# Tuning a nanobody against the KH domain of ribosomal protein uS3

The target is the KH type-2 domain of small ribosomal subunit protein uS3 from Rickettsia typhi.

Target sequence: IRDLINKWFNQAQISRVLIERPSNKSIIININAKKPNIIIGKNGSEIDKLKKAIENMTFLKEVYINIHEVR

Starting nanobody, numbered sequentially rather than by an antibody scheme: EVQLVESGGGLVQPGGSLTLSCAASGFTSSFYISAWYRQAPGKKRELVAGIISPDTKNYMDSVKGRFTISRDNAKNSVYLQMNSLRAEDTAVYYCARFGFDGEEPSWKLHWGQGTLVTVSS

Here is the predicted structure of the unmutated complex.
Amino acid sequence: IRDLINKWFNQAQISRVLIERPSNKSIIININAKKPNIIIGKNGSEIDKLKKAIENMTFLKEVYINIHEVR
Amino acid sequence: EVQLVESGGGLVQPGGSLTLSCAASGFTSSFYISAWYRQAPGKKRELVAGIISPDTKNYMDSVKGRFTISRDNAKNSVYLQMNSLRAEDTAVYYCARFGFDGEEPSWKLHWGQGTLVTVSS
């Protein structure tokens, strides 16, 4: 329990990641976070890094990332 | 301090099997992407397999059906099961991890030191 709680209090406080596969070449990543701006970054710089990393590290061509703020 | 440490490399005959392990420490993110790369002598490093979740794994064409990437979050480790090994699989294998490292609020790519796999008669 303590380790799980500590994970939830890390940098962006990501509480959930839900992954959907609309097709064999596409992916939707839904991230629930208390501090979504850390994940998105200034002018989208951080979320762009994530999108490119997924494309480059997983061979997927269509990557969609949704960030949801949670309270 | 974040660290990725590969192990499990070695000498194996064609048709043999090896399991590579990548143990991670110092990472604080609950979401990360892991991958295995390899680099043969005189060649560029190439992506072998990637994993985002147990249901989201992808492989280069030449290793499909022979290699399996997996992840154990409780042990903070990523594995590459390599079966039906061939001479062309000889390379230094690197694990890579993309995520937050707990020091800065920024996505970063981290590399291990590499583990040598030699497939030879």

All structures and binding outcomes here are computed predictions, not measurements.

## Trial 1: I52Y, T56W and P105E

What happens when the binder takes two aromatics in CDR2 and a glutamate in CDR3?

Result: The variant ranks lower, so the start remains the working design. Binder I52 originally rests against target I19, I54 and T58, and binder T56 against target R21. The larger rings may crowd this area, but the variant cannot be placed reliably and no single mutation can be blamed.

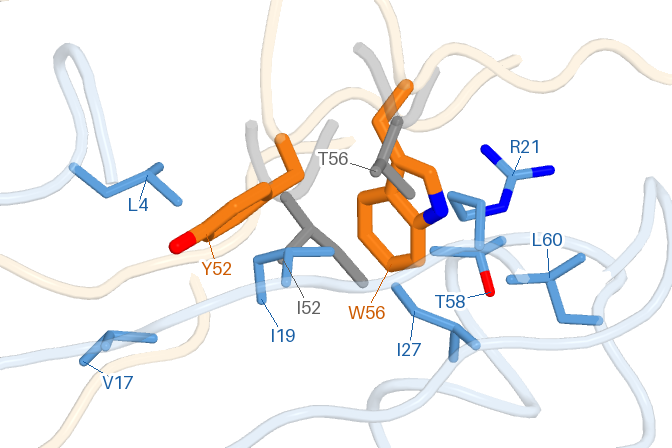
T56W and I52Y, with old side chains gray, new ones orange, and target residues including I19, R21 and T58 blue. Only one of the repeated predictions is pictured each time, with dashes for its possible hydrogen bonds; the text counts only contacts that most of the models share.

## Trial 2: G102W

How does tryptophan fare in place of a CDR3 glycine?

Result: G102W is expected to help and joins the working design. Glycine only grazes target Q11, whereas tryptophan lies against target F9, A12, I14 and I39. Binder S30 also gains a hydrogen bond to the backbone of target I14. Covering this hydrophobic patch probably outweighs some packing lost elsewhere.

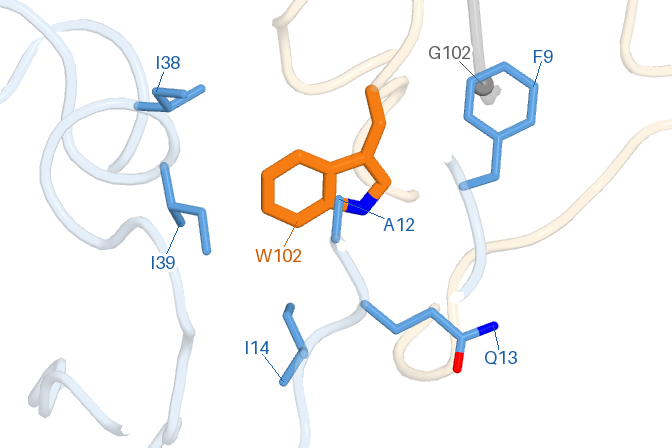
G102W near target F9, A12, I14 and I39, with the old binder overlaid on the new pose.

## Trial 3: S106N

Does it matter which small polar residue occupies CDR3 position 106?

Result: Asparagine gives a poorer predicted binder, and serine stays. Serine hydrogen-bonds to target E46 and K49, while asparagine hardly reaches either. The short hydroxyl seems to have the better geometry for these charged helix residues.

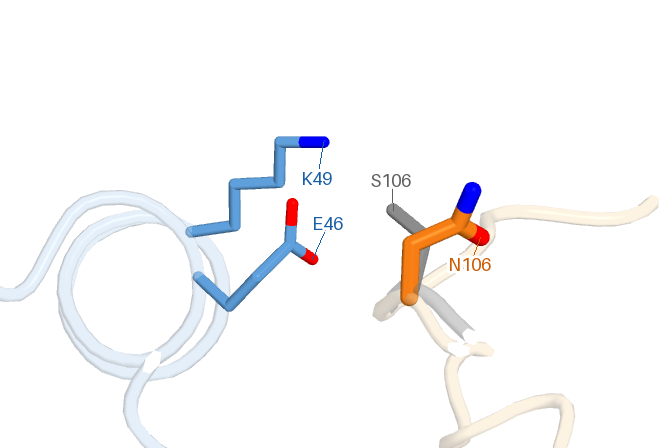
S106N beside target E46 and K49.

## Trial 4: S30V, F100Y and W107Y

What follows from a valine in CDR1 and two tyrosines in CDR3?

Result: The combination ranks far lower and is dropped. In the working design, binder S30 bonds to the target backbone, binder F100 covers target I38 and I39, and binder W107 lies against target I39, E46, K49 and L50. The variant has no dependable pose to show which change matters.

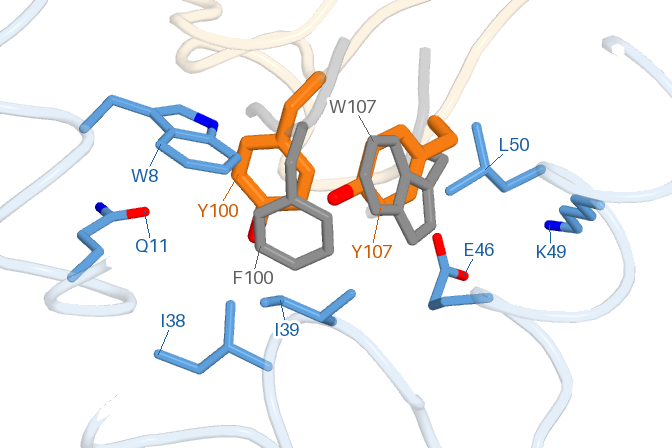
W107Y and F100Y among target I38, I39, E46, K49 and L50.

## Trial 5: W107Y

What does the tyrosine at position 107 do alone?

Result: It is expected to hurt badly, so tryptophan stays. Besides its packing, binder W107 hydrogen-bonds to the backbone of target I39. Tyrosine may match neither the indole's shape nor its donor position, though the variant's placement is uncertain. This mutation could by itself account for the previous trial's drop.

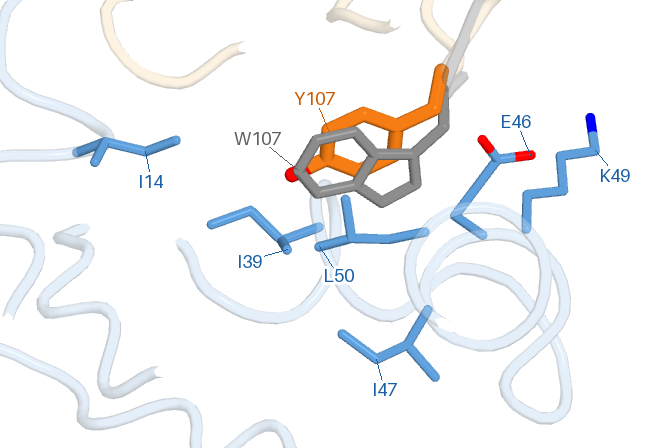
W107Y with target I39, E46, K49 and L50.

## Trial 6: I52S

How does the binder respond when a CDR2 isoleucine becomes serine?

Result: It is a much poorer predicted binder, and I52 is retained. No reliable pose emerges. A small polar side chain presumably cannot replace isoleucine's nonpolar contact with target I19, I54 and T58. Together with the first trial, this tentatively favors a medium aliphatic residue here.

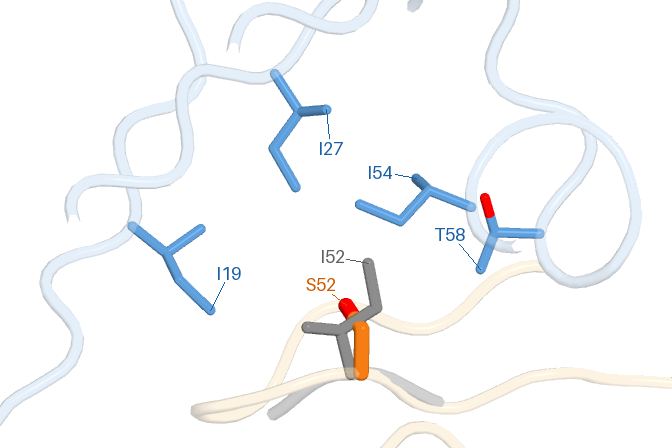
I52S near target I19, I54 and T58, with the variant overlaid on the earlier pose.

## Trial 7: I33N, E103W and S106N

What if asparagines enter CDR1 and CDR3 alongside another CDR3 tryptophan?

Result: This set ranks far lower and is discarded. Its binding mode is unresolved. Binder I33 had covered target I54 and M57, an unlikely home for a polar amide, while binder E103 had no stable partner. S106N is already unfavorable alone, so I33N is only a suspect.

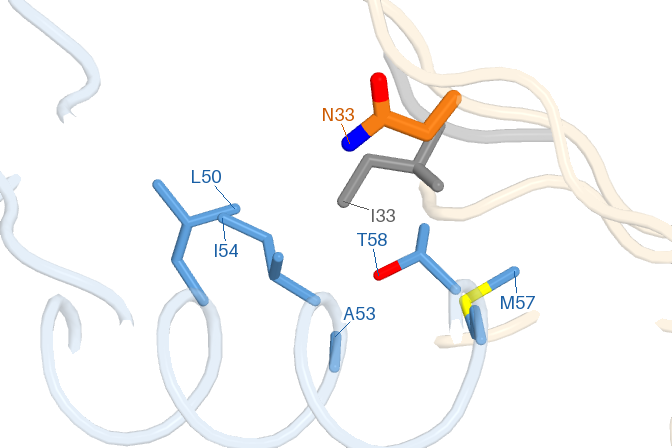
I33N near target I54 and M57, with the variant overlaid on the earlier pose.

## Trial 8: N58S

What comes of shortening a CDR2 asparagine to serine?

Result: N58S makes a better predicted binder and is carried forward. Asparagine leans on target T58, whereas serine contacts target F59 and hydrogen-bonds to its backbone. In the binder framework, Y37 gains a bond to the backbone of target N56, and L47 meets target T58. The smaller residue may let this target loop settle closer.

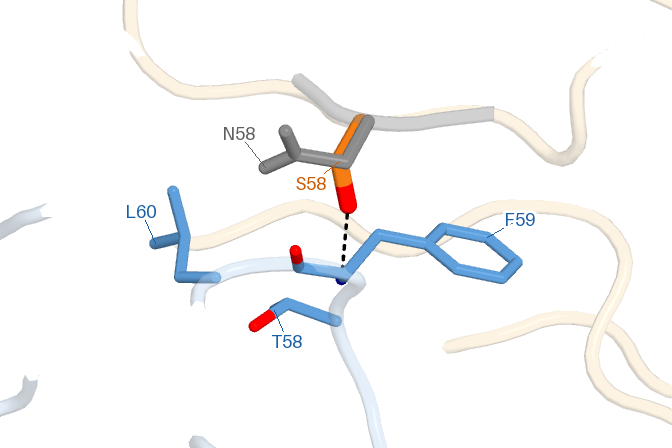
N58S beside target T58, F59 and L60.

## Trial 9: S30R

How does a long, charged arginine compare with serine in CDR1?

Result: The two rank about level, and serine stays. Its hydrogen bond to the backbone of target I14 gives way to one with the backbone of target S15, a residue arginine also rests against. This looks like an even trade.

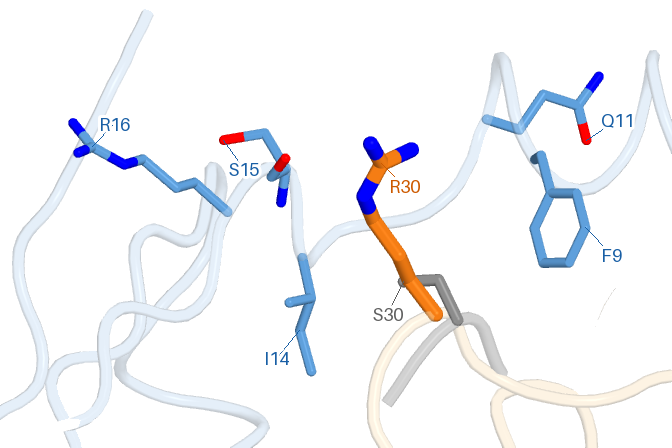
S30R near target I14, S15 and R16.

## Trial 10: W107P

What does proline do at CDR3 position 107?

Result: W107P is expected to hurt greatly and is rejected. The binder shifts, leaving proline against target L4 and W8, away from tryptophan's site around target I39 and L50. Binder F100 also loses target I38 and I39, suggesting that the indole anchors the surrounding loop.

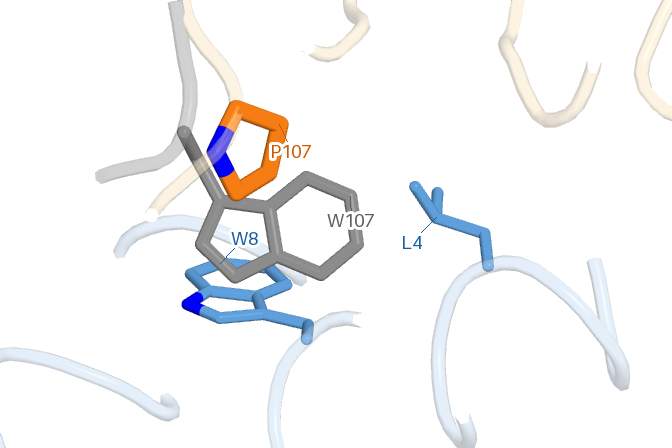
W107P near target L4 and W8, with the old binder overlaid on the new pose.

## Trial 11: T28R

Does a positive charge at CDR1 position 28 change the prediction?

Result: The ranking is essentially unchanged, and T28R is not adopted. Neither threonine nor arginine holds a lasting contact with the target, which probably explains the indifference.

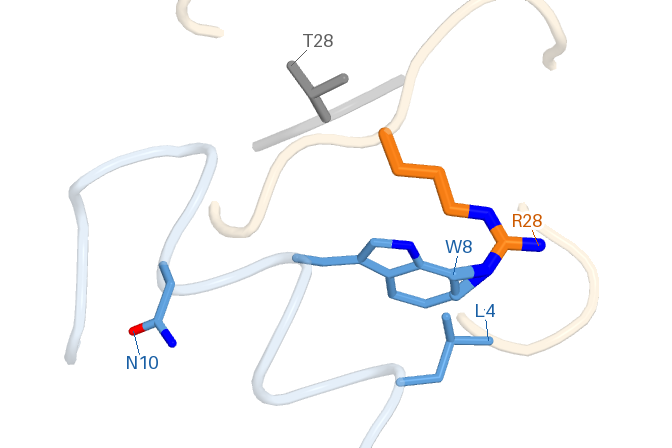
T28R with target L4, W8 and N10.

## Trial 12: P105L

What happens when leucine replaces the CDR3 proline?

Result: Predicted binding is about the same, so the working design keeps proline. Leucine sits against target I38, which proline only brushes. Binder F100 already covers that residue, so further contact may add little.

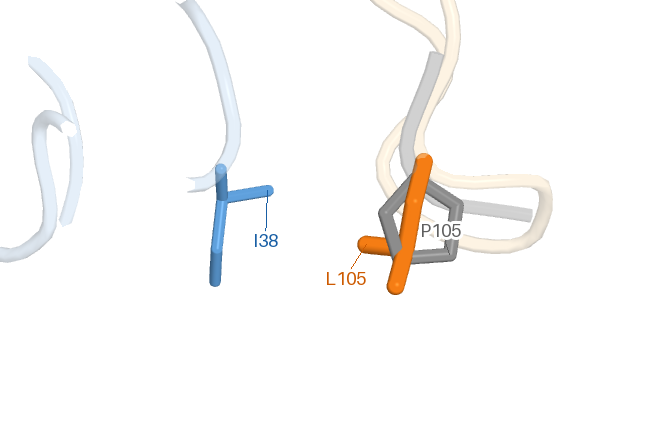
P105L beside target I38.

## Trial 13: F31I

How does a branched aliphatic side chain compare with this CDR1 ring?

Result: F31I ranks far lower and is set aside. Phenylalanine spans target V17 and L50. Isoleucine keeps V17 and picks up target I14 but loses L50, and binder S30 loses its bond to the target backbone. Bridging the target's strand and helix appears to take reach as well as hydrophobicity.

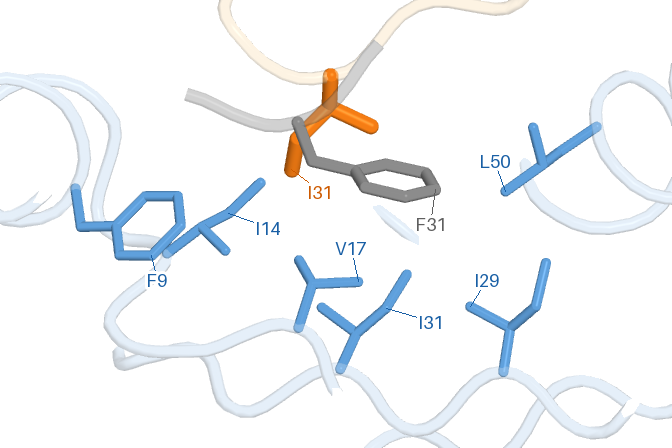
F31I among target I14, V17 and L50.

## Trial 14: K57R, W102G and W107F

What if CDR2 swaps lysine for arginine while the CDR3 tryptophans become glycine and phenylalanine?

Result: The variant is a poorer predicted binder and is not kept. Binder position 57 makes no stable contact either way. Glycine gives up target Q13, I14 and I39. Phenylalanine retains target E46 and L50 but loses I39 and K49. Either tryptophan's loss could contribute, and the contacts do not explain why the drop is milder than with W107Y alone.

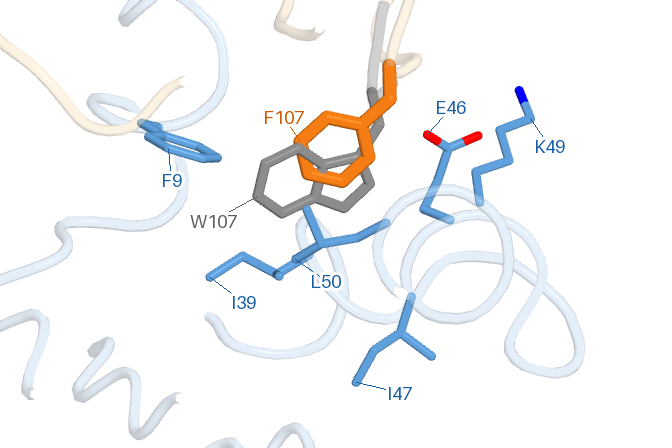
W107F with target I39, E46, K49 and L50.

## Trial 15: I33V, S53T and F98I

How does the binder fare with one mutation in each CDR?

Result: It ranks higher and becomes the working design. Binder V33 keeps isoleucine's contacts with target I54 and M57, and binder T53 presses on target I19, which serine only skimmed. Binder I98 holds target L50, A53 and M57 while releasing K49. Elsewhere, binder F31 reaches target I31 and binder W107 reaches target I47. Trimming bulk may allow a closer fit, but no mutation can be credited separately.

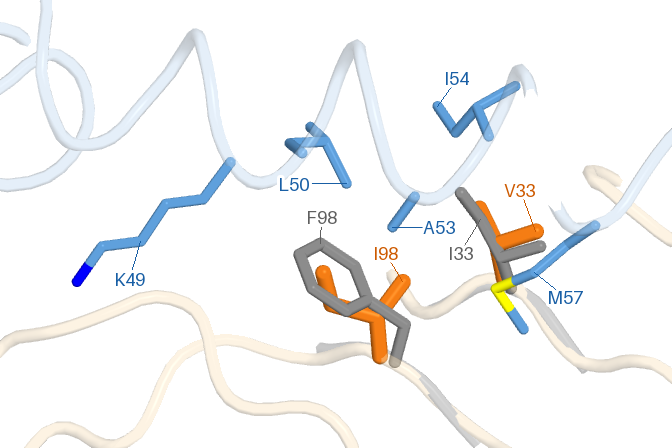
F98I and I33V facing target L50, A53, I54 and M57.

## Trial 16: W102G

What does returning position 102 to glycine do on its own?

Result: The reversal is expected to hurt severely, and tryptophan stays. Its packing against target Q13 and I39 is replaced by faint contact with target N10 and Q11. The binder moves, and its S30 and F31 both lose target I14. W102 therefore seems to help position CDR1 too.

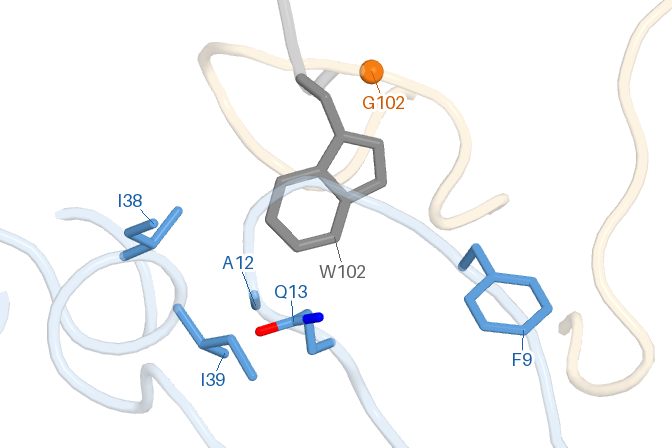
W102G near target F9, Q13 and I39.

## The final design

The best design comes from trial 15 and carries I33V, S53T, N58S, F98I and G102W. It is a far better predicted binder than the start, with a confidently modelled interface.

Final sequence: EVQLVESGGGLVQPGGSLTLSCAASGFTSSFYVSAWYRQAPGKKRELVAGIITPDTKSYMDSVKGRFTISRDNAKNSVYLQMNSLRAEDTAVYYCARIGFDWEEPSWKLHWGQGTLVTVSS

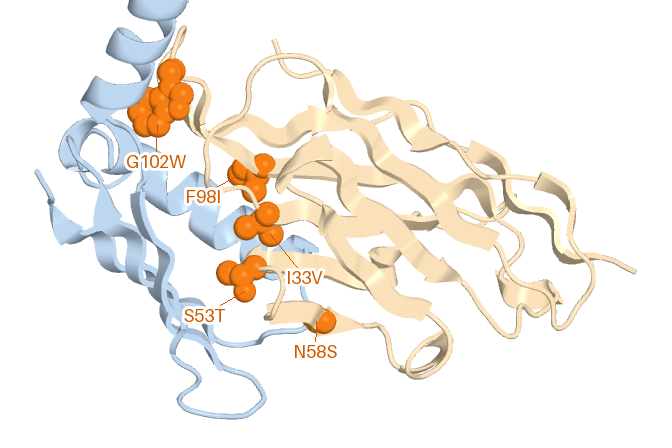
The final complex, with the target pale blue, the binder pale orange, and side chains that differ from the start as orange spheres.

## What this target wants from a binder

The predictions favor large aromatic anchors on a mostly hydrophobic surface: binder W107 between target I39 and L50, binder W102 on target Q13 and I39, and binder F31 bridging target V17 and L50. Around them, they favor moderate aliphatic side chains, with binder V33 and I98 on the target helix bearing M57 and binder I52 against target I29 and T58. The support for V33, I98 and T53 in the binder is joint.

At the polar contacts, the predictions prefer serine to asparagine: binder S106 for target E46 and K49, and binder S58 for the backbone of target F59.

They argue against shrinking the aromatic anchors or making binder position 52 small and polar. Arginine at binder position 28 or 30 and leucine at 105 bring no expected gain.